Designing a minibinder for a Burkholderia inclusion body protein

The target is an inclusion body protein from Burkholderia.

Target sequence: MAIRYVLVVVNVSKALQEKNLAKYTYMIDSTGYVGVNGEGGNELLTTCKVKDTIQWTVTSINPGNDVSIAGINGQAVNSGMINVDHIPPGGVTSTQAYVAKAGTKVQYSMSLILDDSPPMSFDPFITATPRASEDESE

Starting minibinder: NELKKIKKEANKLVQIFMKFVKLYKNRSDPKSRKEMKKVKKELKKELKKYEELSKKVSGKSKKYYQDLLKTFKEIFYAMIEEIDKQ

Predicted starting complex, target first:
Amino acid sequence: MAIRYVLVVVNVSKALQEKNLAKYTYMIDSTGYVGVNGEGGNELLTTCKVKDTIQWTVTSINPGNDVSIAGINGQAVNSGMINVDHIPPGGVTSTQAYVAKAGTKVQYSMSLILDDSPPMSFDPFITATPRASEDESE
Amino acid sequence: NELKKIKKEANKLVQIFMKFVKLYKNRSDPKSRKEMKKVKKELKKELKKYEELSKKVSGKSKKYYQDLLKTFKEIFYAMIEEIDKQ
């Protein structure tokens, strides 16, 4: 079982100025893969295995701005593919999810608070493969 | 104070790391590989500085900056391991 580390870098001032989080978000993970479109926009595909943990950490490229995670939702959560740790009101700067089920390129939504703004969101992807010793039929 | 120091170092580390990531994506280009060696050396140096600063921060801030450090390290070493396969 492994932890897959995802870094989310946001140009907070530009995202707020242009009201466009996806354009100013850069994502990369510890798999060394960034995908064709995965350079942060909204399309990083994180690859992992069932029973892995995914950890997201957010940071601002601008030293005078702040970013936090307001929530992780969407199909990967609704289907039970990932079980996200509770995120309290006001958000957190890092969070984890347990990978409970296999799936291929399943979308999730990450909501971020940029400084004191209402949350903004973007929609990356997860692929989780079964383990050889896993009984993951169905 | 310690919080100001690590916040400034974290931002510097983010800038250098993003430069390394861009070069990594273009690693088939010999010029990019040559520049990566220089940036890799700088990144290792700044990671050490950041790590030392992270030990001096307390409270909830310590967890954040140490989570960020771990994330940088894991991504950086995964990228280096991938390069070494070539």

Every structure here is computed, and each change in binding reflects how a prediction rates that variant's interface, with nothing measured.

Trial 1. We change the binder's Phe17 to Leu in helix 1 and Asp67 to Glu in helix 3. Phe17 rests against the target's Leu7, and Asp67 hydrogen-bonds to its Ser94. What this pair does, basically, is sharply reduce predicted binding. No reliable bound arrangement emerges, so we cannot tell whether the lost ring or the longer acid is responsible.

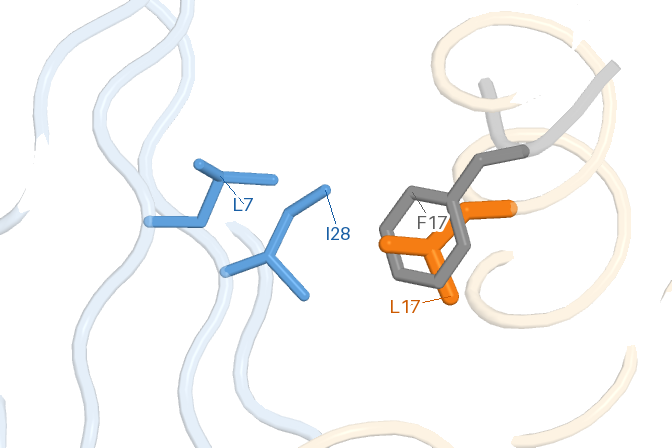
Phe17 to Leu near target Leu7 and Ile28, with the old side chain gray, the new one orange and target residues blue. The close-ups each come from a single predicted structure, whose polar contacts are dashed; the discussion ignores those that don't recur across predictions.

Trial 2. We change Tyr64 to Lys in helix 3. The tyrosine lies against the target's Thr57 and Thr93 and hydrogen-bonds to the backbone of Val58. With lysine engineered in, the target is predicted to find the binder a much looser partner. Lys64 keeps only Thr93, and elsewhere the binder's Lys25 leaves target Glu39. A flexible, charged chain probably cannot replace a flat ring with a well-placed hydroxyl.

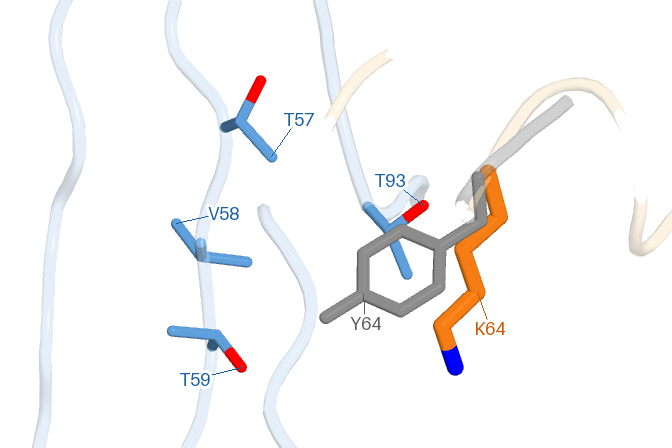
Tyr64 to Lys, with target Thr57, Val58, Thr59 and Thr93.

Trial 3. At the same position we change Tyr64 to Val, again replacing the ring that meets target Thr57, Val58 and Thr93. For this binder, valine greatly hinders predicted binding. The complex cannot be placed with confidence. Together with lysine, this suggests that the site needs tyrosine's shape and reach, which a small hydrophobic group does not supply.

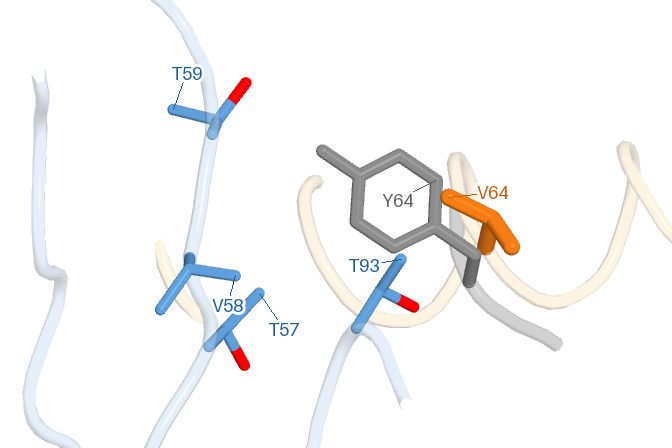
Tyr64 to Val beside target Thr57, Val58, Thr59 and Thr93.

Trial 4. We change Glu82 to Ile, near the end of helix 3, where the glutamate has no consistent contact with the target. Computationally, this binder binds far more favorably than the parent sequence. Ile82 settles against target Gly32 and Tyr33, plausibly because a nonpolar side chain can cover that surface without the cost of burying a charge. In helix 1, Asn11 now packs against target Ile61, while Lys7 loses its salt bridge to target Asp66, and Val14 and Phe17 ease off target Ile61 and Leu7. This becomes the parent sequence.

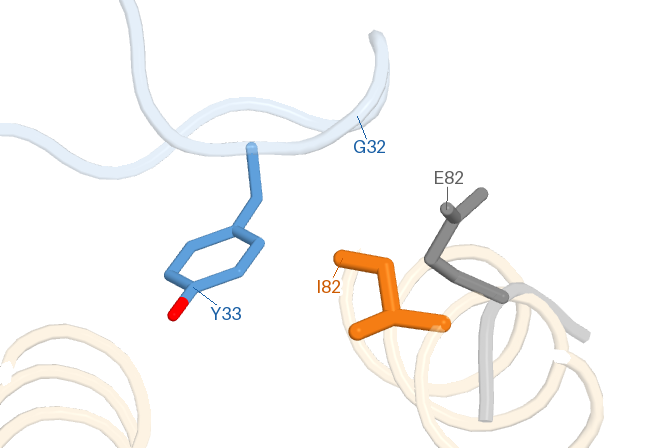
Ile in place of Glu82, with target Gly32 and Tyr33.

Trial 5. In helix 3 we change Asp67 to Ala and Lys70 to Ile. The aspartate hydrogen-bonds to target Ser94, and the lysine lies along target Tyr5. What these changes do, in the prediction, is cut binding severely. Ile70 still meets Tyr5, but Ala67 only grazes Thr57 and Ser94. The missing hydrogen bond is a reasonable suspect, although either change could contribute.

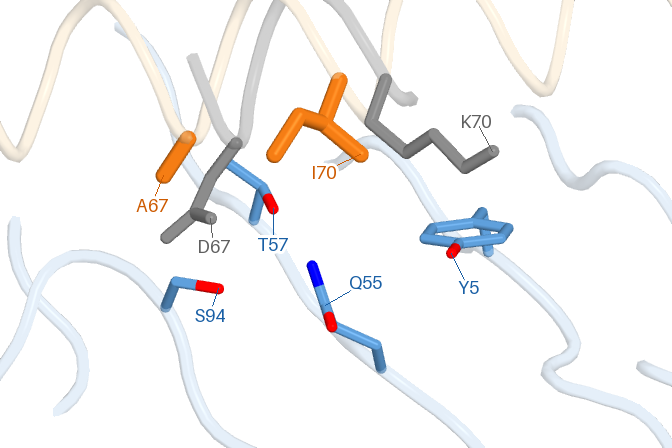
Asp67 to Ala and Lys70 to Ile, with target Tyr5, Gln55, Thr57 and Ser94.

Trial 6. We change Phe17 to Trp in helix 1, where the phenylalanine now just brushes target Ile28. If tryptophan goes in, the target is expected to find a far looser partner. There is no dependable bound structure to inspect. Perhaps the larger ring crowds the interface or the binder's own core; light contact need not mean spare room.

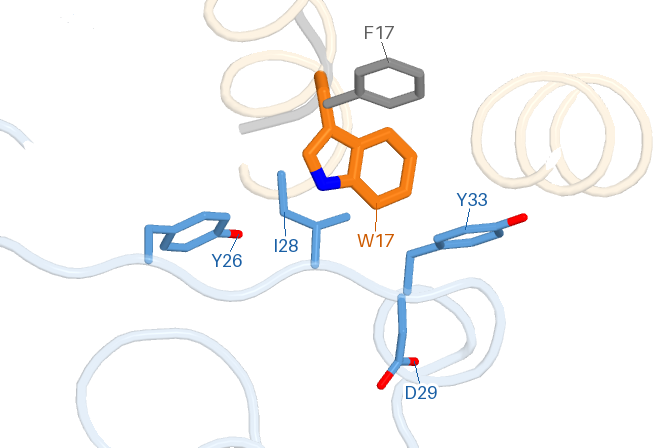
Phe17 to Trp near target Tyr26, Ile28, Asp29 and Tyr33.

Trial 7. In helix 1 we change Val14 to Trp and Phe17 to Asp. Val14 sits against target Val9, and Phe17 lightly touches target Ile28. For this binder, the combination is a major hindrance to modelled binding. No convincing complex forms. Extra bulk at 14 and a charge beside hydrophobic residues at 17 could each be responsible.

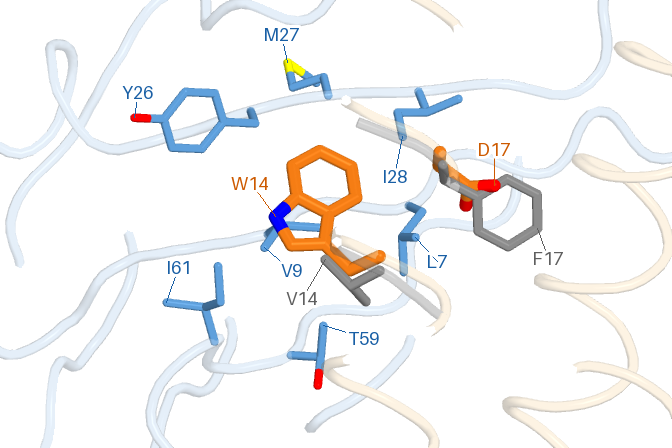
Val14 to Trp and Phe17 to Asp, overlaid on the parent's pose, with target Leu7, Val9, Tyr26 and Ile28.

Trial 8. In helix 3 we change Leu68 to Val and Ile75 to Ser. Leu68 touches target Thr57, while Ile75 spans target Leu7, Ile28, Asp29 and Ser30. Computationally, this variant binds much less favorably than the parent sequence. Its position on the target is uncertain. Both side chains shrink, and serine is also polar, so lost hydrophobic packing is a likely explanation.

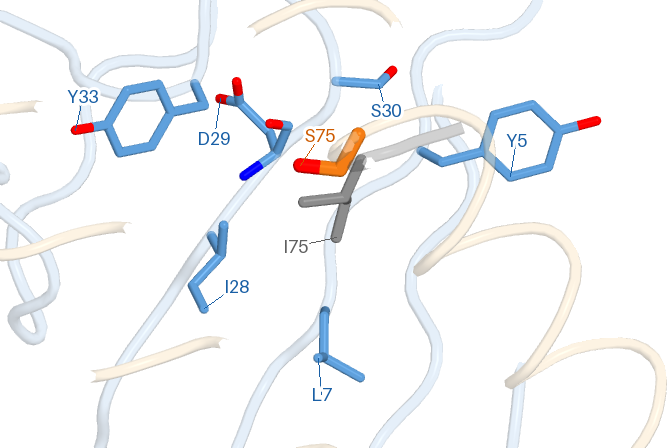
Ile75 to Ser, overlaid on the parent's pose, with target Leu7, Ile28, Asp29 and Ser30.

Trial 9. We change Asn11 to Gln in helix 1 and Phe72 to Met in helix 3. Asn11 packs against target Ile61 and hydrogen-bonds to its backbone, and Phe72 touches target Leu7. What this pair does, basically, is boost predicted binding. Gln11 gives up that hydrogen bond and rests on Pro63 in the same target loop, while Met72 hardly reaches Leu7. Meanwhile, the binder's Val14 and Leu68 gain contact with target Thr59, and Phe17 returns to Leu7. The helices may be seating better overall, though neither change can take the credit alone. We carry both into the new parent sequence.

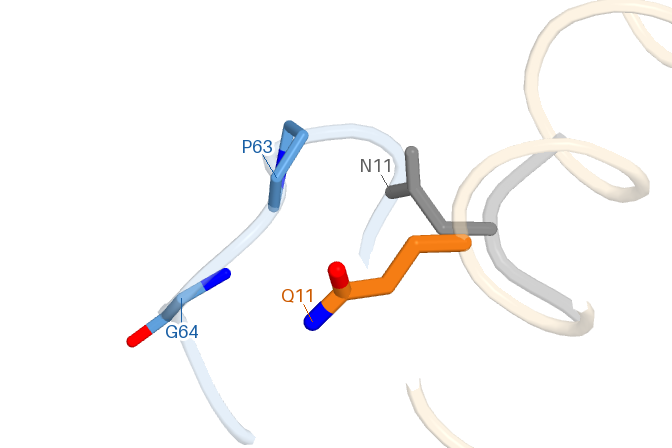
Asn11 to Gln, with the old binder overlaid on the new pose, beside target Pro63 and Gly64.

Trial 10. We change Phe17 to Tyr in helix 1 and Tyr64 to Phe in helix 3. Phe17 meets target Leu7, while Tyr64 now hydrogen-bonds to target Thr59 and packs against Thr93. Given this binder, the target is predicted to find a much looser partner. The binder shifts position, with Tyr17 touching Leu7 and Ile28, and Phe64 keeping Thr93 but losing the hydrogen bond. Removing a useful hydroxyl may hurt, as may adding one in hydrophobic surroundings.

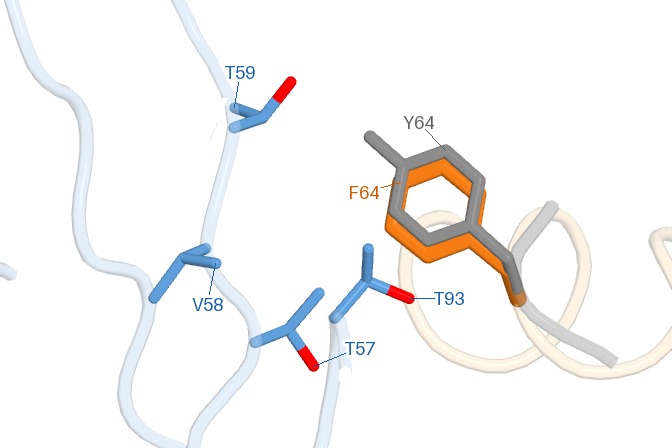
Tyr64 to Phe, with target Thr57, Val58, Thr59 and Thr93.

Trial 11. We change Glu74 to Asp in helix 3, where the glutamate lies against target Tyr5. For this binder, the shorter acid strongly hinders predicted binding. Asp74 still touches Tyr5, although the binder's Asp67 stops packing against target Ser94. The contacts hardly explain so large a drop. Aspartate's poorer tendency to form helices may play a part.

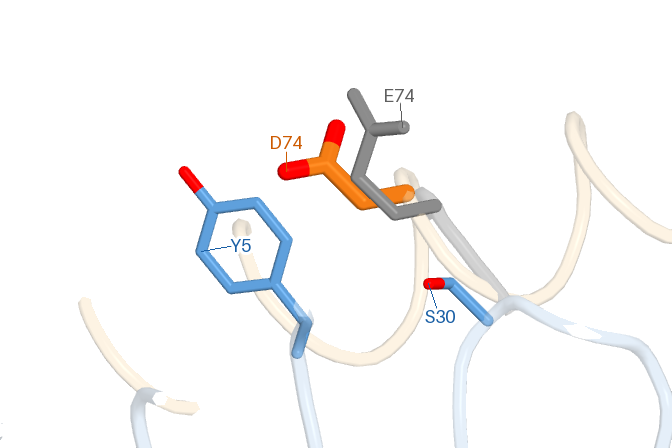
Glu74 to Asp beside target Tyr5 and Ser30.

Trial 12. We change Tyr24 to Pro in helix 1. The tyrosine covers target Gly32 and Val34 and hydrogen-bonds to the Gly32 backbone. Computationally, the proline variant binds far less favorably than the parent sequence. Pro24 makes no lasting contact with the target. Losing both the ring and its hydrogen bond probably matters, and proline, which lacks a backbone NH, may also distort the helix.

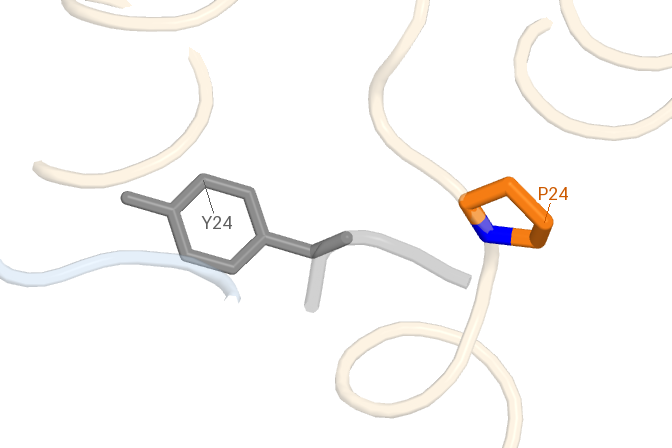
Tyr24 to Pro, with the old binder overlaid on the new pose and no target residue near enough to draw.

Trial 13. In helix 3 we change Leu68 to Phe and Glu74 to Ala. Leu68 rests on target Thr57 and Thr59, and Glu74 on target Tyr5. What these changes do is greatly reduce expected binding. Phe68 keeps both threonines and reaches Leu7 as well, and Ala74 still touches Tyr5, so the contacts offer no clear explanation. Alanine, like aspartate, shortens position 74, but crowding by the new ring is also possible.

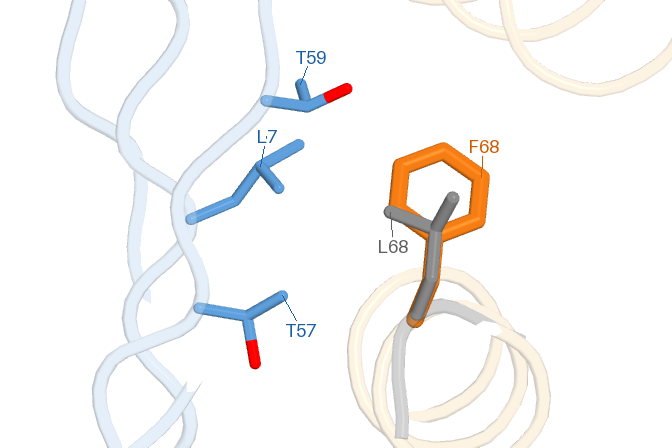
Leu68 to Phe among target Leu7, Thr57 and Thr59.

Trial 14. We change Lys25 to Phe in helix 1 and Asp67 to His in helix 3. Lys25 skims target Val34, Val36 and Glu39, while Asp67 touches and hydrogen-bonds to target Ser94. With these engineered in, the target should, by prediction, find a far looser partner. Phe25 packs against Val34, and His67 stays on Ser94 without the hydrogen bond. The binder's Val21 gains target Tyr26, but Tyr24 loses Val34 and Ile75 loses Leu7. The new packing may come at the expense of more useful interactions.

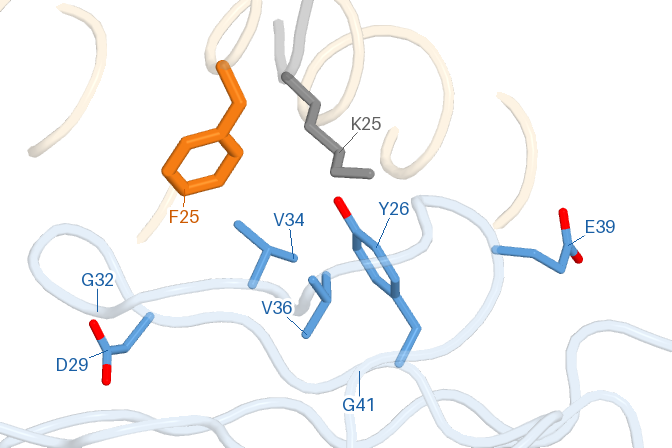
Lys25 to Phe near target Tyr26, Val34, Val36 and Glu39.

Trial 15. In helix 3 we change Ile75 to Leu and Met79 to Val. Ile75 sits against target Leu7, Ile28 and Asp29, and Met79 grazes target Ile28, Gly32 and Val34. For this binder, the pair badly hinders computed binding. Leu75 keeps those partners and adds Ser30, while Val79 has no stable target contact. The binder's Val14 and Leu68 leave target Thr59, and Phe17 leaves Leu7. These are the contacts gained in trial 9, which supports the idea that they matter.

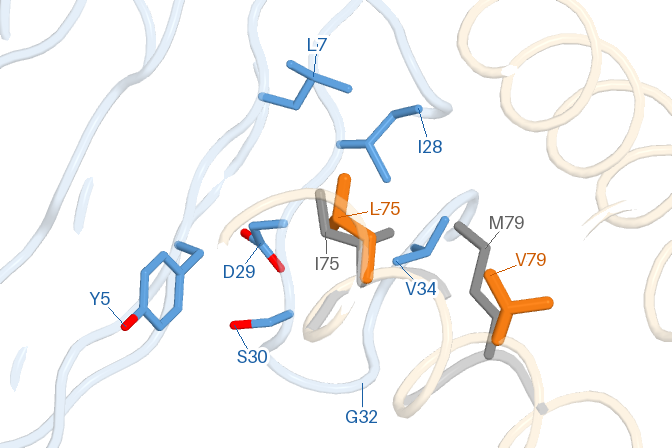
Ile75 to Leu and Met79 to Val, with target Leu7, Ile28, Asp29, Ser30, Gly32 and Val34.

Trial 16. We change Lys25 to Ile in helix 1 and Ile82 to Tyr in helix 3. Lys25 lightly touches target Val34, Val36 and Glu39, and Ile82 now only brushes target Thr31 and Gly32. Computationally, this binder compares very unfavorably with the parent sequence. Ile25 packs against Val34, but Tyr82 finds no regular partner. Either change could be costly: both hydrophobic replacements at 25 remove a positive charge near Glu39, and tyrosine may fit poorly at 82.

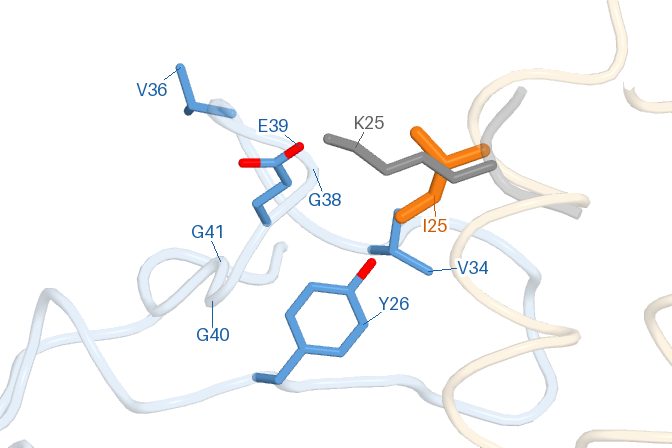
Lys25 to Ile near target Val34, Val36 and Glu39.

Trial 17. We change Thr71 to Trp in helix 3. The threonine nestles against target Tyr5 and Leu7 and hydrogen-bonds to Thr57. What tryptophan does, basically, is reduce predicted binding drastically. No trustworthy complex appears. The large ring probably cannot fit where a small side chain provides both packing and a hydroxyl.

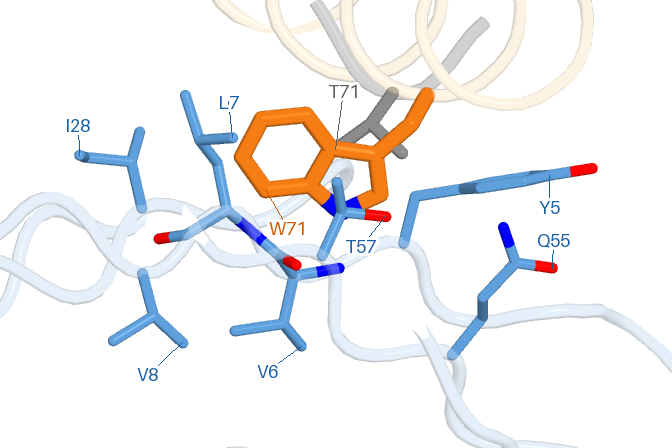
Thr71 to Trp, overlaid on the parent's pose, with target Tyr5, Leu7, Gln55 and Thr57.

The best design overall comes from trial 9 and carries Asn11 to Gln, Phe72 to Met and Glu82 to Ile. It has a confidently modelled interface and is predicted to bind far better than the starting design.

Final sequence: NELKKIKKEAQKLVQIFMKFVKLYKNRSDPKSRKEMKKVKKELKKELKKYEELSKKVSGKSKKYYQDLLKTMKEIFYAMIEIIDKQ

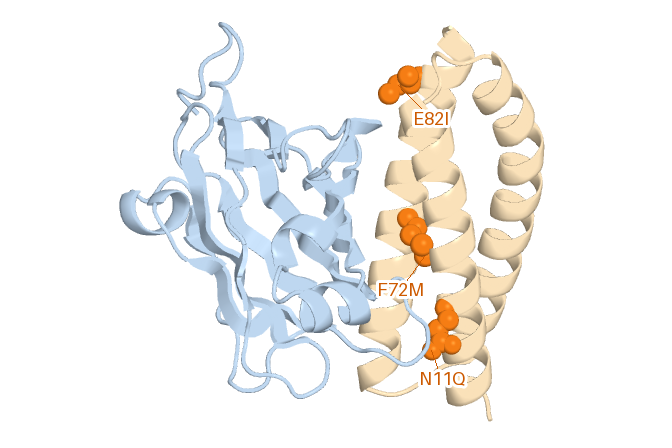
The final complex, with the target pale blue, the binder pale orange and side chains that differ from the start as orange spheres.

So what does this target want? The predictions favor helices 1 and 3 laying closely fitted nonpolar side chains across its strands. The binder's Phe17 and Ile75 meet target Leu7, Val14 and Leu68 meet Thr59, and Met18 and Val21, though untested, cover the patch around Ile28. Among these sit hydrogen-bonding groups: the binder's Tyr24 to target Gly32, Tyr64 to Thr59, Thr71 to Thr57, Asp67 to Ser94, and the untested Gln15 to the Ile61 backbone.

The predictions also favor glutamate over aspartate at binder position 74, beside target Tyr5, isoleucine over glutamate at 82, and Gln11 with Met72 as a pair. They argue against tryptophan at 17 or 71, proline at 24, and lysine or valine at 64. With less certainty, because those changes come in pairs, they discourage replacing Asp67, Leu68 or Ile75, or making Lys25 hydrophobic.